Scientist: The target is CutA, a bacterial divalent-cation tolerance protein: MDTQALQVFVTFPTRESAESVAEGLVANHLAACAQILGPIKSVYRWQGQVESASEWLCLIKTSQKAFQDLANFVKSRHPYEVPEIIAVPICDGIPAYLNWLFESLRI

The starting design is a 77-residue minibinder: SRADELAPEALKKAPPEERERFLKAYAEFKREAKKIRKEEKNPRKFGRRTDELAIRLNRELRGNYASYQEVFFAATR

Here is the predicted structure of the unmutated complex.
Amino acid sequence: MDTQALQVFVTFPTRESAESVAEGLVANHLAACAQILGPIKSVYRWQGQVESASEWLCLIKTSQKAFQDLANFVKSRHPYEVPEIIAVPICDGIPAYLNWLFESLRI
Amino acid sequence: SRADELAPEALKKAPPEERERFLKAYAEFKREAKKIRKEEKNPRKFGRRTDELAIRLNRELRGNYASYQEVFFAATR
Repeated sequence: MDTQALQVFVTFPTRESAESVAEGLVANHLAACAQILGPIKSVYRWQGQVESASEWLCLIKTSQKAFQDLANFVKSRHPYEVPEIIAVPICDGIPAYLNWLFESLRI
Repeated sequence: SRADELAPEALKKAPPEERERFLKAYAEFKREAKKIRKEEKNPRKFGRRTDELAIRLNRELRGNYASYQEVFFAATR
């Protein structure tokens, strides 16, 4: 039963990679939709130093049932060896929107 | 042929000249990614540089970047 909607976050080093993967996810019914925000500034620690980079953030609507396939699709097409692919539950939403979200994932 | 073993499914239907250009670009990607790995130990910076390389090579192929990403980035794993 795939009744749990998820908001997934994935970051990319380029707009092109974010767009390409987002389009592929939607086309393959792994995501209902994705928003692409960027550039964003990512701040992180690497080898004891605080560094930053410009990245692009994908906000992806999907389901718990689709998550593993989504993650595999992203990982195989991602320029990072260990990409940021994390999710939070969508606790509530307009019923018509949530229905559309789940219908968009039906294969 | 080895081109058939490396190419995305869509490219297998393309003219042989197009498959040869892809194989050449894939070989170039591998050589340059190896150089980048020696220079760049930061995973994000490595990923950005190899992604920019893949985008450039895909533009030269006039190909579908989405179809080539999987093959290119498999080479850096």

How does it sit?

Colleague: Every structure and outcome here is a computed prediction, untested by experiment. The binder's third helix runs from target Y44, W46 and E51 to target P13, T14 and S17. Its fourth helix lies against target S20 and the stretch from S76 to P79.

Scientist: Does Q69→M, in the binder's fourth helix, help or hurt?

Colleague: Neither, as predicted. Glutamine hydrogen-bonds to target S20 and the backbone of target R77, whereas methionine only grazes target S17. Those bonds seem dispensable. The starting design remains the parent sequence, which only improvements replace.

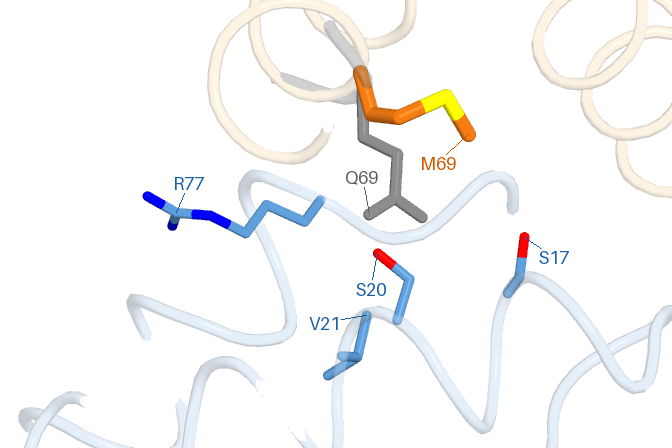
Q69→M near target S17, S20, V21 and R77, with the old side chain gray, the new one orange and target residues blue. The close-ups each come from a single predicted structure, whose polar contacts are dashed; the text counts only contacts that most of the models share.

Scientist: If we swap in T50→V, in the third helix, does the binder hold on any differently?

Colleague: Yes, it is predicted to hold on better. Valine replaces a hydroxyl with a methyl, but both residues just brush target P79, so contacts don't explain the gain. V50 joins the parent sequence.

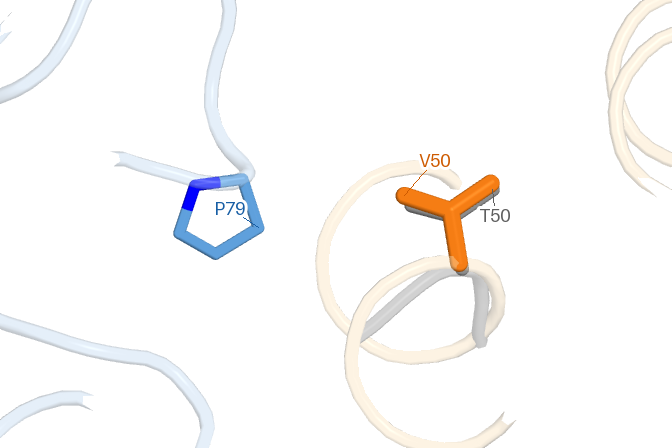
T50→V beside target P79.

Scientist: Is binding diminished with N58→S, further along that helix?

Colleague: No, predicted binding is enhanced. Neither residue keeps contact with the target. Other contacts shift, with binder N42 settling against target Y44, so the effect may be indirect. S58 is carried forward.

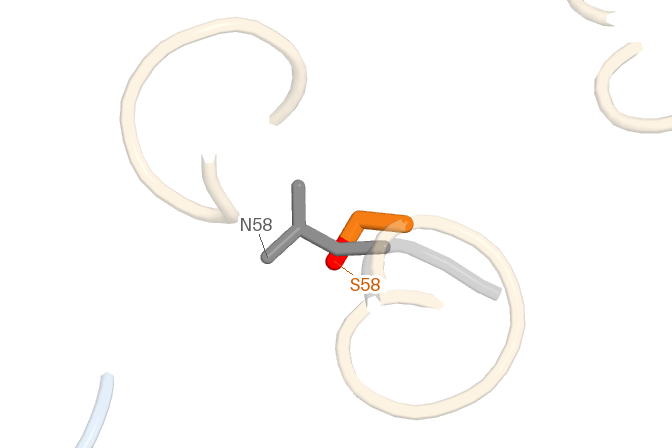
N58→S, with no target residue close enough to show.

Scientist: Do P43→A in the third helix and F73→V in the fourth together help or hurt?

Colleague: They hurt in the prediction. Alanine retains proline's contact with target W46. Phenylalanine spans target R77, H78 and P79, while the smaller valine meets target S76 and misses P79. Binder K45 also loses its salt bridge to target E51. Either substitution could be responsible.

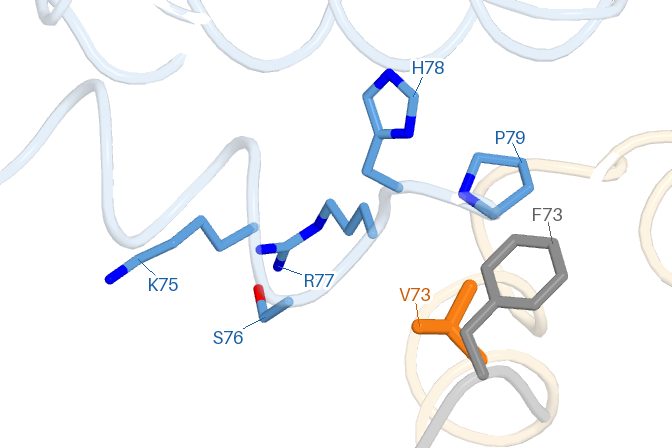
F73→V beside target K75 through P79.

Scientist: With F73→Y alone, does the hold change?

Colleague: Yes, the modelled hold weakens. Tyrosine still covers target R77, H78 and P79, so the contacts offer no explanation. Perhaps its hydroxyl is awkward to bury.

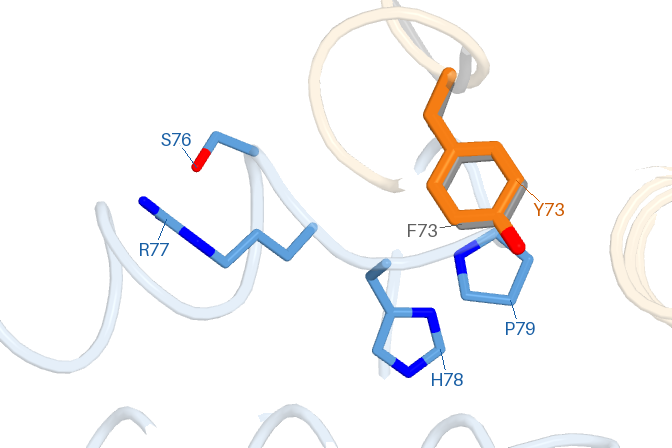
F73→Y beside target S76 through P79.

Scientist: Is binding diminished with Q69→T?

Colleague: No, it is predicted to be undiminished. The shorter threonine gives up glutamine's hydrogen bonds and only skims target S76 and R77, again suggesting those bonds add little. The parent sequence stays.

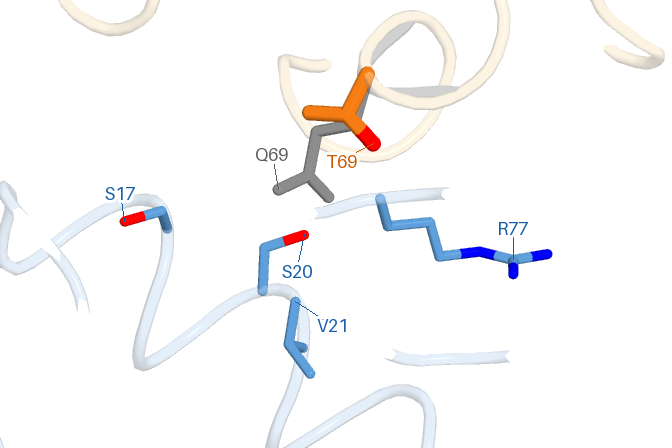
Q69→T near target S17, S20, V21 and R77.

Scientist: Does F73→I help or hurt?

Colleague: It hurts predicted binding. Isoleucine reaches the same target residues as phenylalanine, though binder K45 and R48 lose polar contacts elsewhere. Hydrophobicity alone seems insufficient, and a flat ring may fit better.

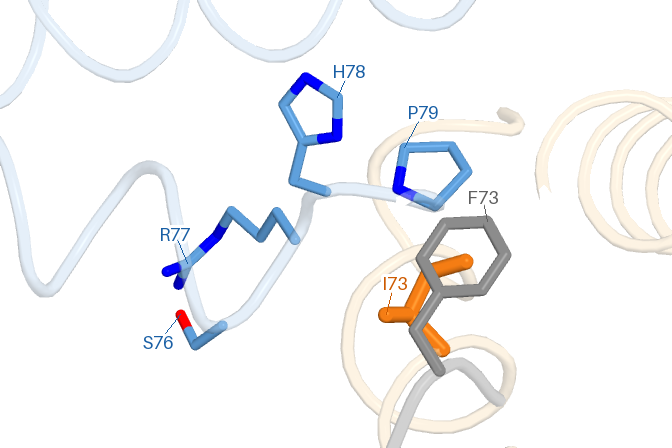
F73→I beside target S76 through P79.

Scientist: If we swap in D51→Y, in the third helix, does the binder hold differently?

Colleague: Yes, it is expected to hold far worse. Aspartate nestles against target P13, T14 and P79, hydrogen-bonding to target T14 and S17. With tyrosine, the binder cannot be placed reliably, possibly because the ring is too big for that niche.

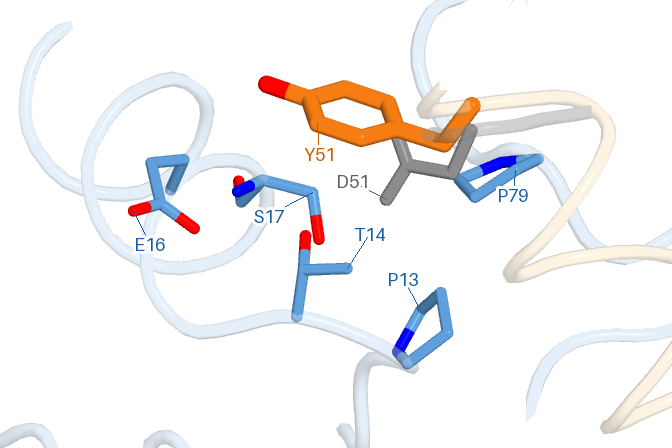
D51→Y near target P13, T14, E16, S17 and P79.

Scientist: Is binding diminished with R48→K, a turn earlier?

Colleague: No, computed binding is about the same. Lysine keeps the positive charge and the contact with target P13, losing arginine's hydrogen bond to the backbone of target S54 at little apparent cost. The parent sequence retains arginine.

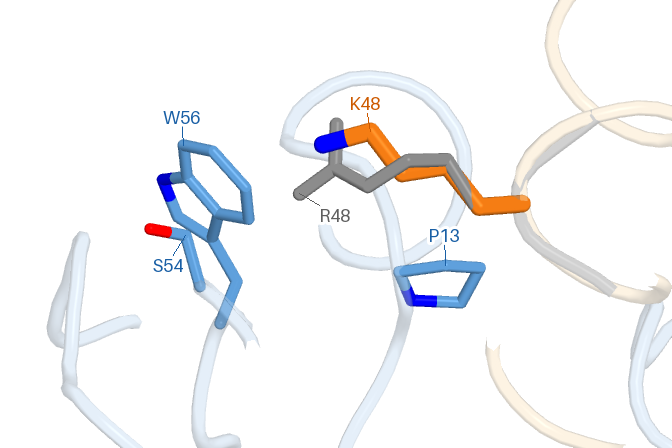
R48→K near target P13, S54 and W56.

Scientist: Does Y65→K, in the fourth helix, help or hurt?

Colleague: It is predicted to hurt. Tyrosine lies across target E16, S17 and S20, while lysine scarcely reaches S20. Binder A66 and Q69 gain hydrogen bonds, but these apparently cannot replace the ring's broad surface.

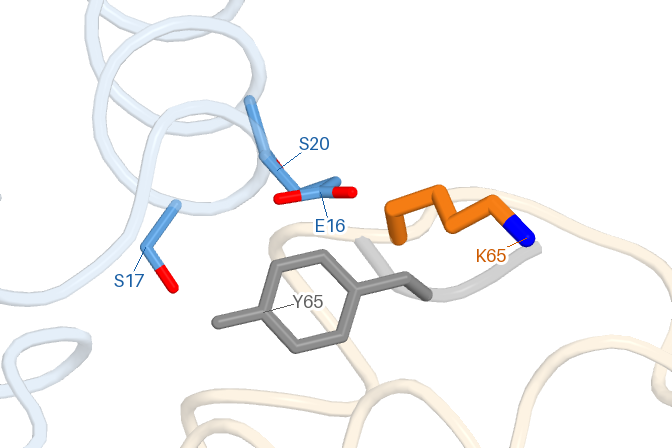
Y65→K beside target E16, S17 and S20.

Scientist: With D51→A, is the hold any different?

Colleague: Yes, the predicted hold is far weaker. Alanine touches only target P79 and cannot hydrogen-bond to target T14 and S17. Since a small side chain also fares badly, aspartate's polar contacts probably matter in themselves.

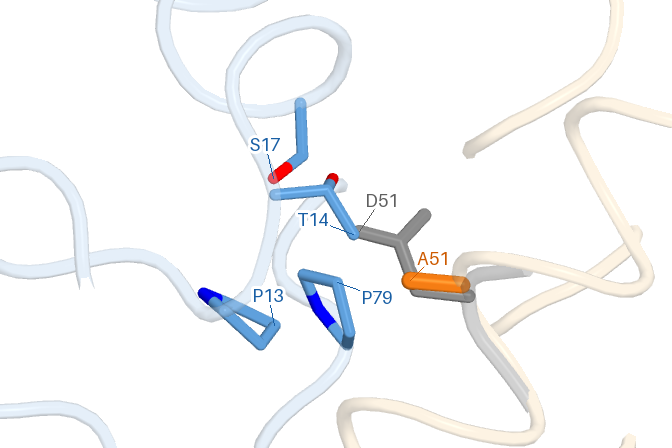
D51→A near target P13, T14, S17 and P79.

Scientist: Is binding diminished with P43→I and Y65→T together?

Colleague: Yes, greatly, in the prediction. In the parent sequence, proline meets target W46 and tyrosine covers the target helix around S17. This design has no dependable placement, so its contacts are unknown and neither substitution can be singled out.

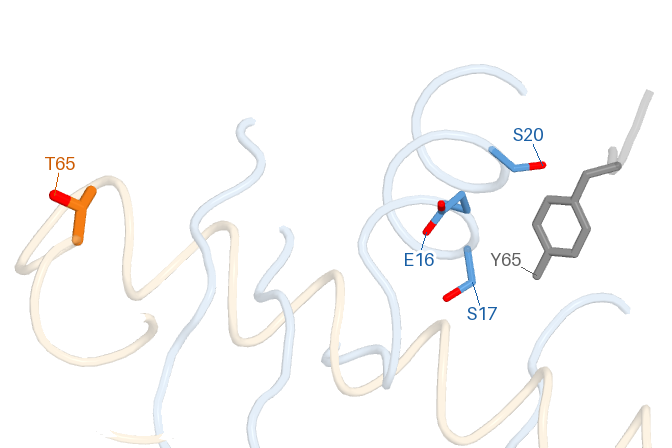
Y65→T, laid onto the earlier design's pose, beside target E16, S17 and S20.

Scientist: Does R48→Y help or hurt?

Colleague: It hurts modelled binding. Tyrosine keeps contact with target P13, adds target T14 and loses the bond to target S54. Lysine loses that bond harmlessly, so the missing charge or the rigid ring is a likelier cause.

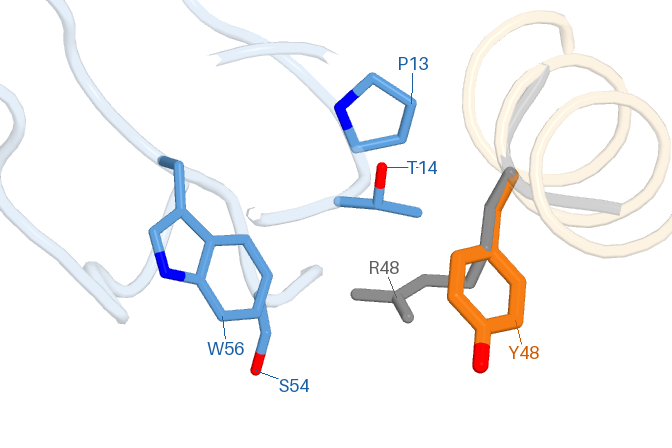
R48→Y near target P13, T14, S54 and W56.

Scientist: If we swap in N42→W, in the loop before the third helix, and E70→W, in the fourth, does the hold change?

Colleague: Yes, the computed hold drops sharply. Binder W42 rests against target Y44, W46 and E51 without asparagine's hydrogen bonds to Y44 and E51. Binder W70 still touches target S76 but loses glutamate's salt bridge to target R77. Both losses could contribute.

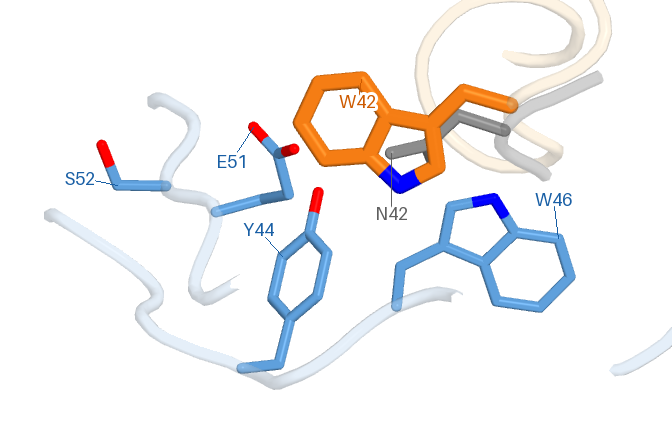
N42→W near target Y44, W46, E51 and S52.

Scientist: Is binding diminished with E70→W alone?

Colleague: Yes, predicted binding falls, though less than with the pair. Here tryptophan leans on target R77, leaves target S76 and offers no complementary charge. The comparison suggests that N42→W adds harm of its own.

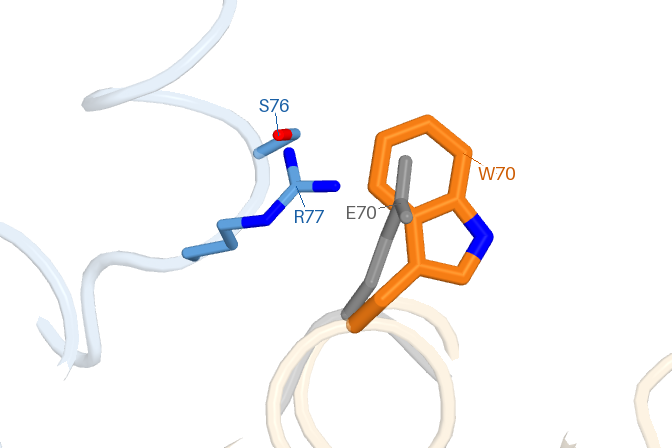
E70→W beside target S76 and R77.

Scientist: Do D51→I and F73→S together help or hurt?

Colleague: They hurt badly in the prediction, which leaves the binder's position uncertain. Isoleucine cannot supply aspartate's hydrogen bonds, and serine lacks the ring that covers target R77 through P79. That fits the earlier substitutions at both positions, without separating their shares.

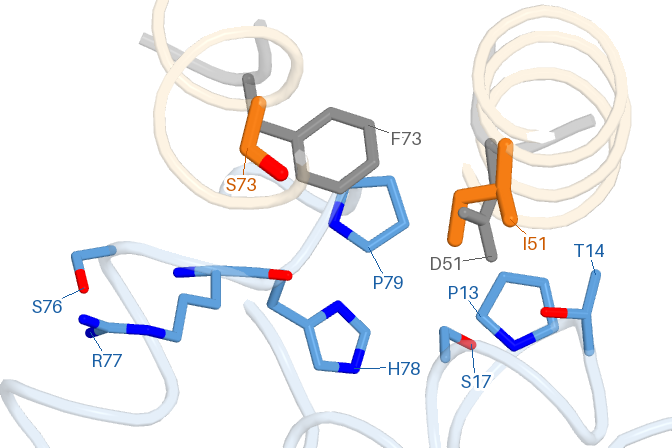
D51→I and F73→S near target P13, T14, S17 and S76 through P79.

Scientist: With E70→Q, does the binder hold any differently?

Colleague: Not really, the expected hold is as before. Glutamine stays against target S76 and R77, replacing the salt bridge with a hydrogen bond. A polar partner for that arginine seems sufficient. The parent sequence keeps glutamate.

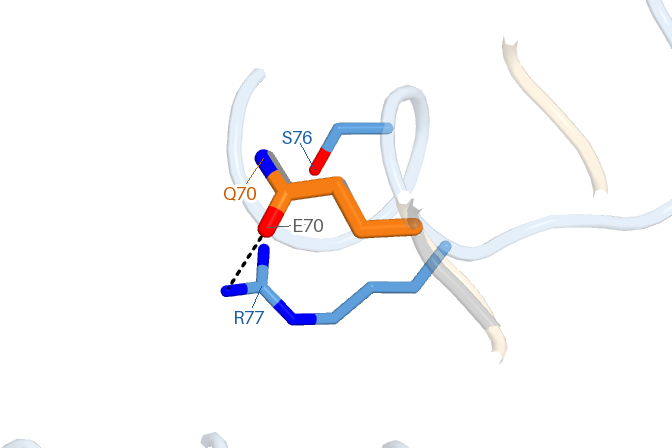
E70→Q beside target S76 and R77.

Scientist: Is binding diminished with G63→L, in the loop before the fourth helix, plus Q69→M?

Colleague: No, it is predicted to be enhanced, and both are kept. Position 63 makes no lasting target contact before or after. Methionine trades glutamine's hydrogen bonds for a fit against target S17, S20, V21 and R77, where valine plausibly suits its nonpolar chain. But Q69→M alone is neutral in the starting design, and G63→L never appears alone, so neither earns sole credit.

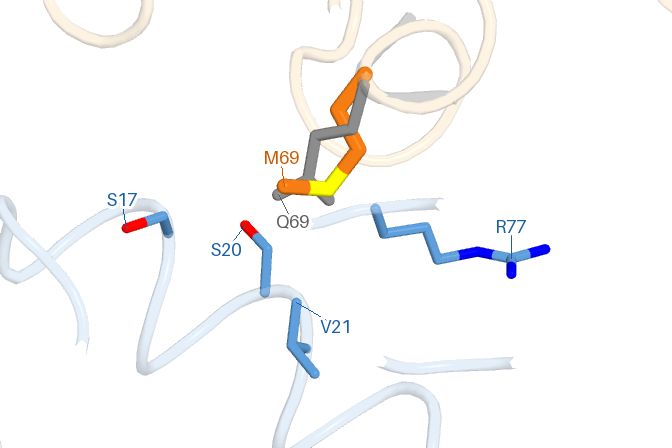
Q69→M near target S17, S20, V21 and R77.

Scientist: Which design is best overall?

Colleague: The one carrying T50→V, N58→S, G63→L and Q69→M. It has a confidently modelled interface and is predicted to be far better than the start: SRADELAPEALKKAPPEERERFLKAYAEFKREAKKIRKEEKNPRKFGRRVDELAIRLSRELRLNYASYMEVFFAATR

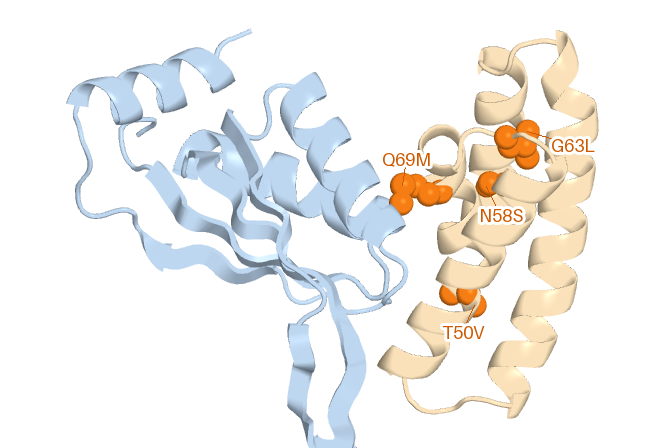
The final complex, with the target pale blue, the binder pale orange and side chains that differ from the start as orange spheres.

Scientist: So what does this target want from a binder?

Colleague: The predictions favor aspartate at binder position 51, bonding to target T14 and S17, along with phenylalanine at 73 over target R77 through P79 and tyrosine at 65 across target E16, S17 and S20. They favor glutamate or glutamine at 70 facing target R77, a flexible positive side chain at 48 beside target P13, and probably asparagine at 42.

Binder position 69 is tolerant, with methionine favored alongside leucine at 63. Valine at 50 and serine at 58 are favored despite little or no target contact. Above all, the predictions argue against trading binder D51 for a nonpolar or bulky residue. They also disfavor aliphatic residues or tyrosine at 73, lysine at 65, and large rings at 48 or 70.